# Fitting a nanobody to a PilZ domain-containing protein

How does a binder cover a surface where oily side chains lie among exposed backbone groups and charges? Burying hydrocarbon is generally favorable, but a polar group that gives up its water needs another partner. Our target, a PilZ domain-containing protein from Gammaproteobacteria, poses this problem across helices, strands and loops.

Target sequence: MNASAPSPRQGILLLKIKDVNSLYISYMPFLKNGGLFAPTAQRYNLGDEVALLVTLIDESERLSVAGKVVWITPVGAQGNRTAGVGIQFNESSESEAARQRIEGLLAGSLTSERPTQTM

Starting nanobody: QVQLVESGGGLVQPGGSLRLSCAASGFTISTYTTGWFRQDPGKEREFVAALARHHGMTAYADSVKGRFTISRDNAKNTLYLQMNNPKPEDTAVYYCARGRLFGEFDTVSGYDYWGQGTQVTVSS

Co-folded model of the target and the binder:
């Protein structure tokens, strides 16, 4: 139990996603404009504004997306869930580009089946 | 082999409660988005609720918000729909479904495996 603290200032969250399975876990379903779960022990309130700086997979791909906190898994959450926050991307061209890139990586690596292998 | 089996349907009075279960096999329920849909004869399946993989974010159709709760029990590999304060318009066959890796999870096209359904009847 902790004393109530002021809301965090708008800040920067760094998120390094090392592989496609980690991207799948971090990419949050249901979020308009797209969204990512960022593990952190830092405290946030719902609605806090955050800039995400995301390094994807082989460090050659980087995304910068502004968003807001819409989901919180607190430290010590039941079921051994990782503490962190879900960030919904703001409506923007940066967000659309990020969503398209993430979904492209997921589709290319996890779900695509070619109709035949011999063609 | 992926399989989803619904149970717990039946007759319920308006204002009462009923809990539907969906036993999953062939996959770990927490690693896929899962959802509940419902259907009247001759109509398209209608979205009811979805539960996100891993982090557990939920979504509900406007018609059930505040009355229905989706949840899962990872130890039993089972999805639930708690139906509180049901209304006659909630009468339908209820289906559970496993979501694709990504997509629009408030539509049928977001899901690739379906249960056989369980009938819920809310008496007038």
């Amino acid at each position: 139990m902790n004393a109530s603290a002021p809301s965090p200032r708008q800040g920067i969250l760094l998120l390094k996603i090392k592989d496609v399975n980690s991207l799948y876990i971090s990419y949050m379903p249901f979020l308009k404009n797209g969204g990512l779960f960022a593990p952190t022990a830092q405290r946030y309130n719902l609605g806090d504004e955050v800039a995400l700086l995301v390094t994807l997979i082989d460090e050659s791909e980087r995304l910068s997306v502004a968003g807001k906190v819409v989901w919180i898994t607190p430290v010590g959450a039941q079921g051994n869930r990782t503490a962190g926050v879900g960030i919904q991307f703001n409506e923007s061209s940066e967000s659309e580009a990020a969503r398209q890139r993430i979904e492209g990586l997921l589709a290319g690596s996890l779900t695509s089946e070619r109709p035949t292998q011999t063609m | 082999q992926v399989q989803l089996v619904e149970s717990g349907g039946g007759l319920v009075q308006p204002g009462g409660s009923l809990r539907l279960s969906c036993a999953a096999s062939g996959f770990t329920i927490s690693t896929y988005t899962t959802g509940w849909f419902r259907q009247d004869p001759g109509k398209e399946r209608e979205f009811v609720a979805a539960l996100a993989r891993h982090h557990g974010m939920t979504a509900y159709a406007d018609s059930v918000k505040g009355r229905f709760t989706i949840s899962r029990d990872n130890a039993k590999n089972t999805l639930y729909l708690q139906m509180n304060n049901p209304k006659p318009e909630d009468t339908a066959v209820y289906y559970c479904a496993r979501g694709r890796l990504f997509g629009e999870f408030d539509t049928v096209s977001g899901y690739d495996y379906w249960g056989q359904g369980t009938q819920v009847t809310v008496s007038s």

Every structure and change in binding here comes from computation, not measurement. Residues are numbered sequentially along each chain, without an antibody numbering scheme. Edits fall in the nanobody's binding loops, CDR1 to CDR3, and each trial is compared with the reference, the best design so far.

## Trial 1: Leu101Ile + Phe105Glu

Problem: In CDR3, Leu101 rests on the target's Tyr24, and Phe105 on its loop residues Pro29 and Phe30. True or false: Leu101Ile + Phe105Glu is predicted to bind less tightly than the starting design.

Solution: True, predicted binding is weaker. Ile101 keeps Tyr24 and adds target Leu110, but Glu105 touches only Phe30, which loses contact with binder residues 33, 50 and 57. A carboxylate probably suits this oily patch poorly, though neither edit is tested alone.

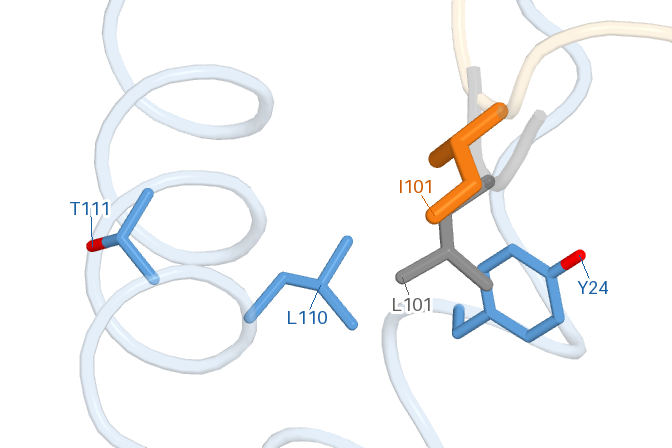
Leu101Ile, with the old side chain gray, the new one orange, and target Tyr24, Leu110 and Thr111 blue. In every panel, a dashed line is a polar contact in that particular model; the description keeps to bonds found in a majority of the models.

## Trial 2: Ala50Leu + His55Phe

Problem: In CDR2, Ala50 touches target Phe30, while His55 lies against target Phe37 and hydrogen-bonds to the backbone of target Ile25. Is it correct to expect Ala50Leu + His55Phe to outperform the reference?

Solution: No, it is predicted to underperform badly. No reliable pose emerges, so crowding at position 50 and a lost hydrogen bond at 55 remain guesses.

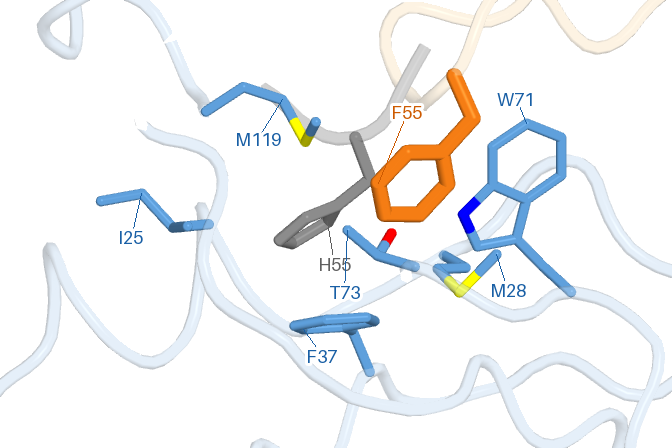
His55Phe beside target Ile25, Met28, Phe37 and Trp71.

## Trial 3: Met57Trp

Problem: Met57 in CDR2 nestles among target Met28, Phe30, Leu31 and Trp71. Does Met57Trp improve complementarity?

Solution: No, modelled binding worsens. Trp57 loses Met28, and binder residues 33, 50 and 59 come away from Phe30. The large indole may prop the surfaces apart.

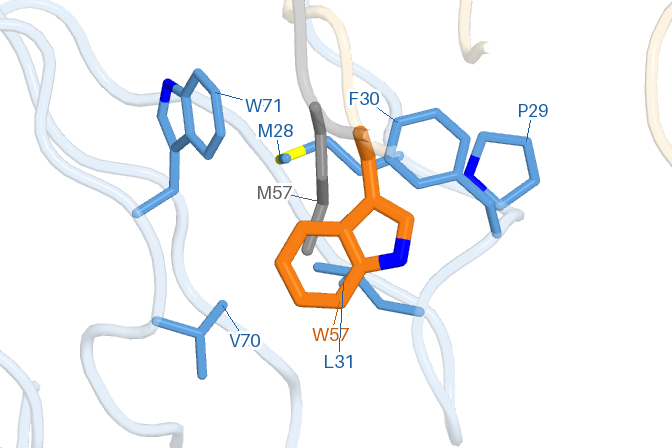
Met57Trp among target Met28, Phe30, Leu31 and Trp71.

## Trial 4: Thr33Met + His55Leu + Met57Leu

Problem: Thr33 in CDR1 touches target Phe30. In CDR2, His55 meets target Ile25 and Phe37, and Met57 sits in the cluster just described. Is any binding penalty expected from Thr33Met + His55Leu + Met57Leu?

Solution: Yes, a large one is predicted. The pose shifts, and Met33 keeps Phe30, but Leu55 lacks histidine's hydrogen bond and Leu57 reaches only target Trp71. Both losses plausibly matter, though we cannot apportion blame.

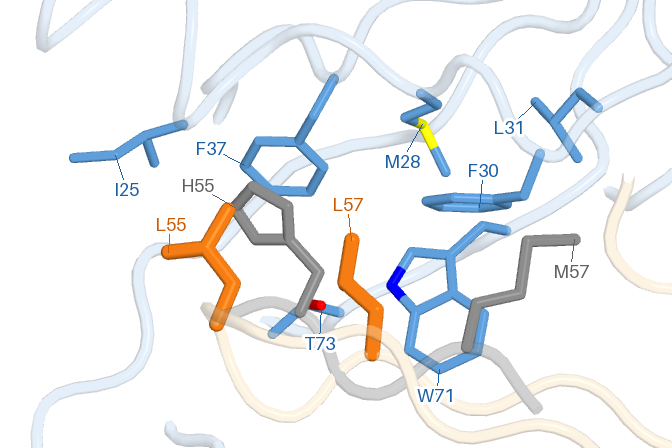
Met57Leu and His55Leu near target Ile25, Phe30, Phe37 and Trp71.

## Trial 5: Leu101Met + Phe102Ser

Problem: In CDR3, Leu101 contacts target Tyr24, and Phe102 leans on target Glu103 and Ala107. What consequence does Leu101Met + Phe102Ser have?

Solution: Computed binding becomes much weaker. There is no trustworthy pose to inspect. Trading a broad ring for a small polar group may remove useful packing, but the methionine could contribute too.

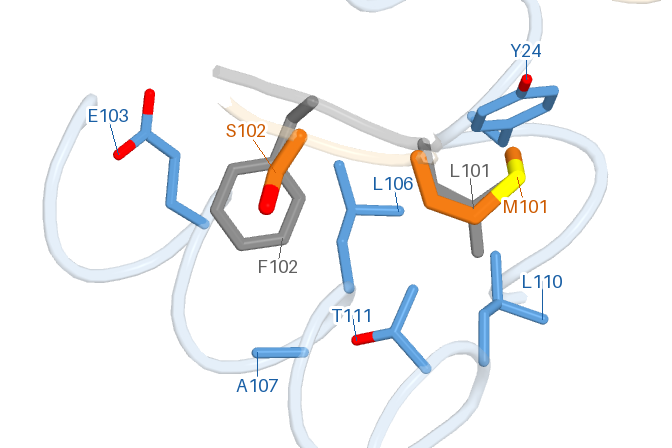
Leu101Met and Phe102Ser laid onto the reference pose, near target Tyr24, Glu103 and Ala107.

## Trial 6: Arg53Gly

Problem: Arg53 in CDR2 hydrogen-bonds to the target backbone at Tyr24 and Tyr27 and presses against Tyr24 and Pro29. Is Arg53Gly worth synthesizing if we want tighter binding?

Solution: Likely yes: predicted binding improves, and this becomes the reference. Gly53 only grazes target Phe30, but the pose shifts. Binder Phe102 gains target Tyr27, and binder Phe105 forms a backbone-to-backbone hydrogen bond with Phe30, although some packing on target Phe30 and Met28 disappears. For all its contacts, arginine may have prevented a better seating.

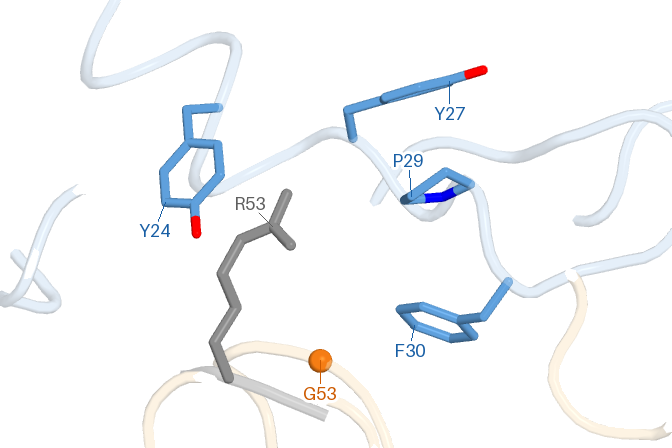
Arg53Gly beside target Tyr24, Tyr27, Pro29 and Phe30.

## Trial 7: Glu104Thr

Problem: Glu104 in CDR3 lies against target Lys32. True or false: Glu104Thr is predicted to bind less tightly than the reference.

Solution: False; predicted binding is roughly equal, and the reference stays. Thr104 leaves Lys32 and merely brushes target Pro29, Phe30 and Leu31. Having an acid beside that lysine apparently adds little.

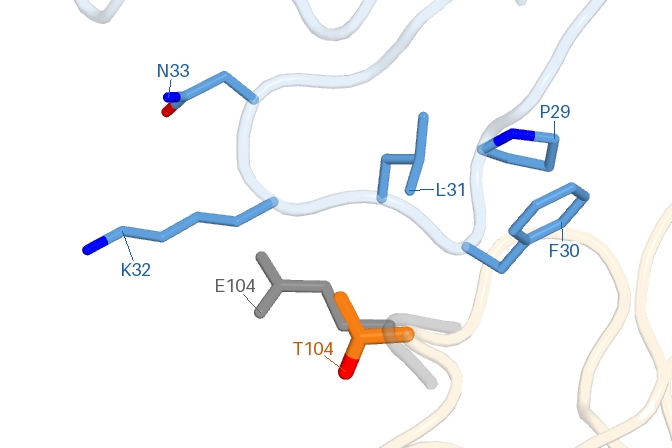
Glu104Thr along the target loop from Pro29 to Asn33.

## Trial 8: Thr31Asp + Met57Phe + Glu104Val

Problem: Thr31 in CDR1 now skims target Tyr24 and Arg114. Binder Met57 contacts target Phe30, Leu31 and Trp71, and binder Glu104 meets target Lys32. Is it correct to expect Thr31Asp + Met57Phe + Glu104Val to outperform the reference?

Solution: Yes, it does so in the model, and all three edits enter the new reference. Phe57 keeps methionine's partners and recovers target Met28, Val104 retains Lys32, and Asp31 scarcely reaches target Thr116 and Thr118. The backbone of binder His55 gains a hydrogen bond to Trp71. A phenyl ring may fill the cluster without tryptophan's excess bulk, but its contribution is not isolated.

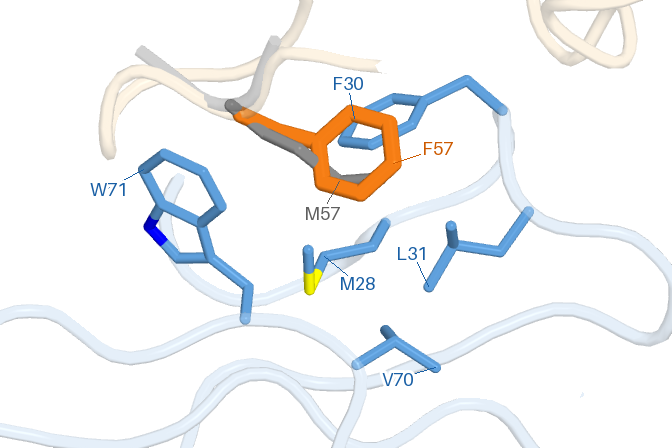
Met57Phe among target Met28, Phe30, Leu31 and Trp71.

## Trial 9: Asp31Thr + Gly53Met

Problem: Binder Asp31 makes only glancing contact with target Thr116 and Thr118, as binder Gly53 does with target Phe30. Does Asp31Thr + Gly53Met improve complementarity?

Solution: Yes, computed binding improves, making this the reference. In a shifted pose, Met53 covers target Pro29 and Phe30, and the restored Thr31 hydrogen-bonds through its backbone to target Arg114. Binder His54 bonds to the backbone of target Tyr24 and binder Phe102 gains target Leu106, while binder Phe57 loses target Met28. Methionine may supply packing without arginine's charge, though either edit could drive the gain.

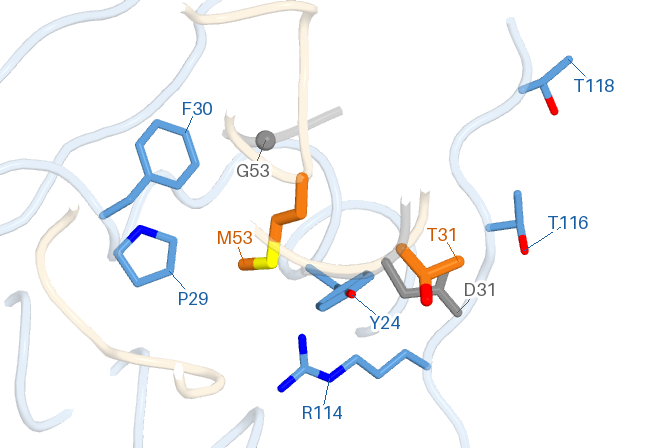
Gly53Met and Asp31Thr with target Pro29, Phe30, Arg114 and Thr116.

## Trial 10: Phe57Ile

Problem: Binder Phe57 sits against target Phe30, Leu31 and Trp71. Is any binding penalty expected from Phe57Ile?

Solution: Yes, the model gives a penalty. Ile57 loses Leu31. Nearby, binder His55 gains target Tyr27 and Met28 but gives up packing on target Ile25 and Phe37, along with its bond to Trp71. The shorter, branched side chain probably fills this space less well than the ring.

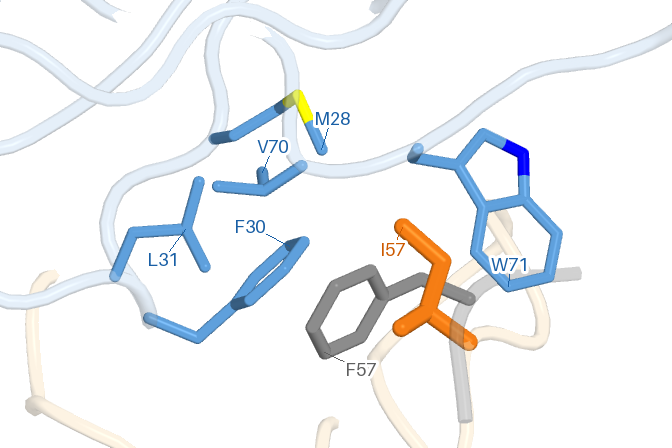
Phe57Ile among target Met28, Phe30, Leu31 and Trp71.

## Trial 11: Thr31Val + Phe57Leu + Gly99Arg

Problem: The backbone of binder Thr31 bonds to target Arg114, which Gly99 in CDR3 just grazes. Binder Phe57 occupies the cluster around target Trp71. What consequence does Thr31Val + Phe57Leu + Gly99Arg have?

Solution: Predicted binding becomes far weaker. Without a dependable pose, contacts cannot tell us why. Arg99 might crowd or repel Arg114, and leucine may be a poor substitute for the ring.

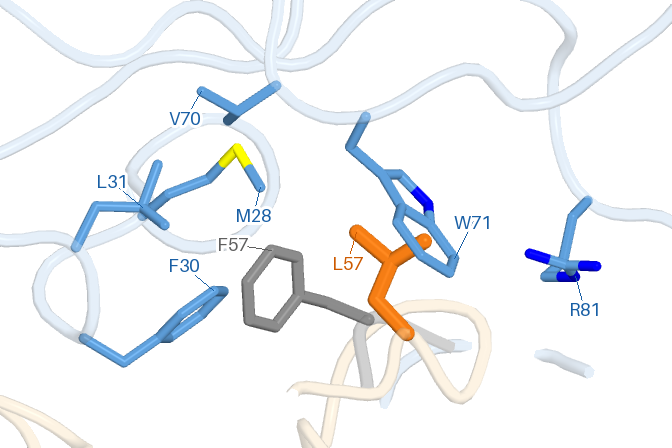
Phe57Leu laid onto the reference pose, near target Phe30, Leu31 and Trp71.

## Trial 12: Leu101Trp + Phe102Trp

Problem: In CDR3, Leu101 now touches target Arg114, while Phe102 fits among target Tyr27, Pro29, Glu103 and Leu106. Is Leu101Trp + Phe102Trp worth synthesizing if we want tighter binding?

Solution: No, it is expected to bind worse. Trp101 adds target Tyr24, but Trp102 loses Leu106, and binder Met53 loses Pro29. The extra bulk may disturb an already close fit.

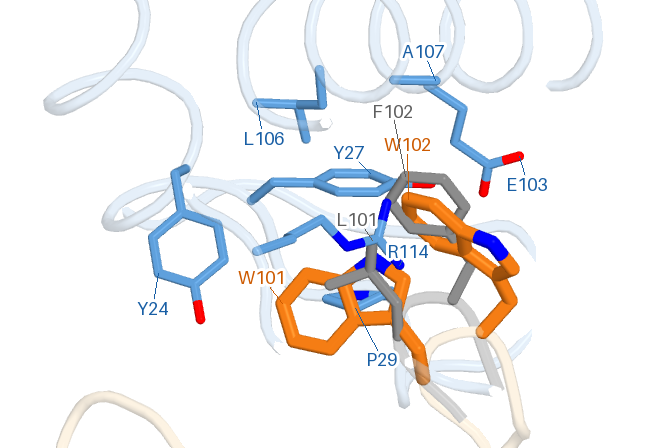
Phe102Trp and Leu101Trp with target Tyr24, Tyr27, Leu106 and Arg114.

## Trial 13: Val104Pro

Problem: Val104 in CDR3 rests on target Leu31 and Lys32. True or false: Val104Pro is predicted to bind less tightly than the reference.

Solution: True, modelled binding weakens. Pro104 loses both contacts and hardly reaches target Pro29 and Phe30. Since threonine gives up Lys32 at no evident cost in trial 7, proline's backbone constraint may be part of the explanation.

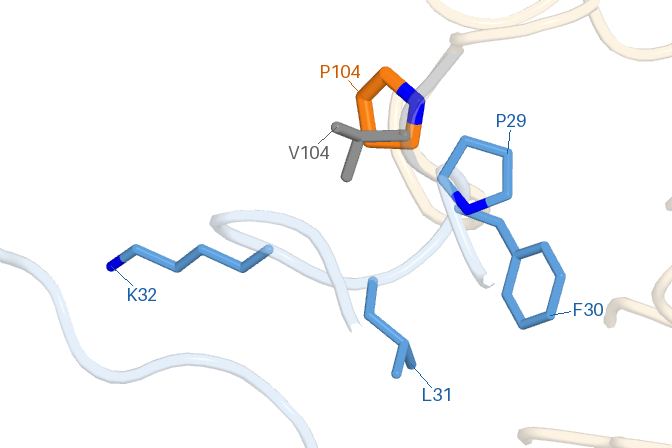
Val104Pro beside target Pro29, Phe30, Leu31 and Lys32.

## Trial 14: His54Pro + His55Phe

Problem: In CDR2, His54 and His55 hydrogen-bond to the target backbone at Tyr24 and Ile25, respectively. His55 also touches target Phe37 and bonds through its own backbone to target Trp71 and Arg81. Is it correct to expect His54Pro + His55Phe to outperform the reference?

Solution: No, predicted binding falls sharply, and no credible pose results. Neither new side chain can make histidine's hydrogen bonds, and proline may also distort the loop.

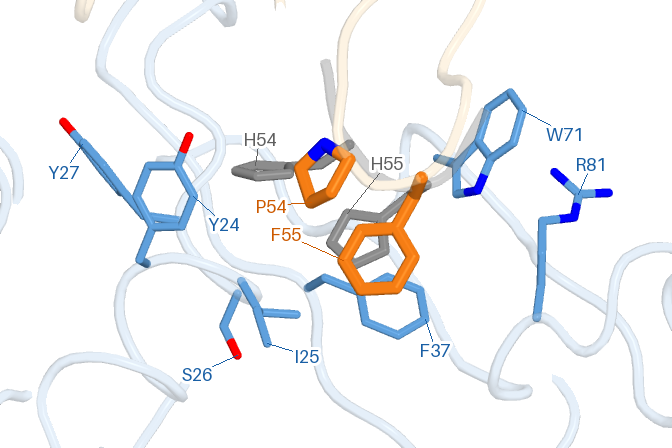
His55Phe and His54Pro near target Tyr24, Ile25, Phe37 and Trp71.

## Trial 15: Thr31Ser + Ala52Thr

Problem: Binder Thr31 bonds through its backbone to target Arg114, and Ala52 in CDR2 sits against target Phe30. Does Thr31Ser + Ala52Thr improve complementarity?

Solution: No, computed binding worsens greatly. Ser31 loses the hydrogen bond. Thr52 keeps Phe30, but binder His55 loses its packing on target Ile25 and its bonds to target Trp71 and Arg81. A branch at position 52 may displace CDR2, although the two edits cannot be separated.

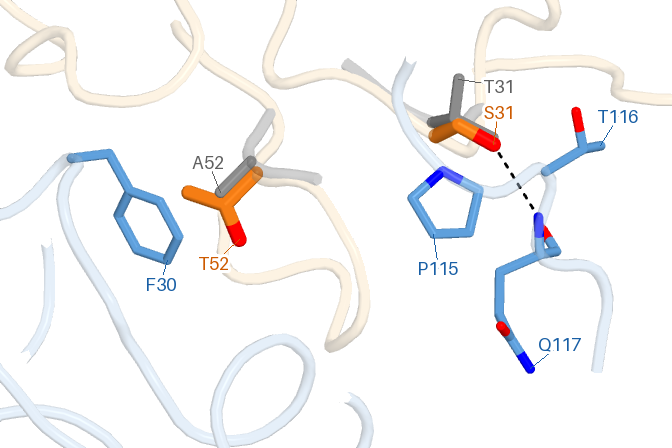
Thr31Ser and Ala52Thr with target Phe30, Pro115, Thr116 and Gln117.

## What this target wants

The best design comes from trial 9. It carries Arg53Met + Met57Phe + Glu104Val relative to the start and is predicted to bind far better, in a confidently modelled pose.

Final nanobody: QVQLVESGGGLVQPGGSLRLSCAASGFTISTYTTGWFRQDPGKEREFVAALAMHHGFTAYADSVKGRFTISRDNAKNTLYLQMNNPKPEDTAVYYCARGRLFGVFDTVSGYDYWGQGTQVTVSS

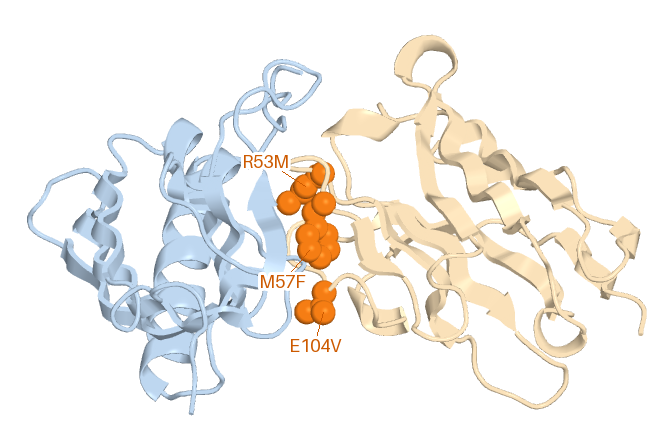
The final complex, with the target pale blue, the binder pale orange, and side chains that differ from the start as orange spheres.

The predictions favor nonpolar cover for the target loop from Pro29 to Lys32. On the binder, that means small Ala52, flexible Met53, and phenyl rings at 57 and 105, with Phe57 also reaching target Trp71. Binder Phe102 extends the cover to the target helix bearing Glu103 and Leu106. Binder position 104 appears more tolerant, accommodating glutamate, threonine or valine.

They also favor hydrogen bonds involving backbone: binder His54 and His55 to the target's main chain at Tyr24 and Ile25, and the binder's main chain at Thr31, His55 and Phe105 to the target.

The predictions argue against arginine at binder position 53, tryptophan or isoleucine at 57, and proline at 104. Less certainly, because the edits come in groups, they discourage leucine at 57, replacing either histidine with a nonpolar residue, enlarging 50, 52 or 99, putting serine or tryptophan at 102, and placing an acid at 105.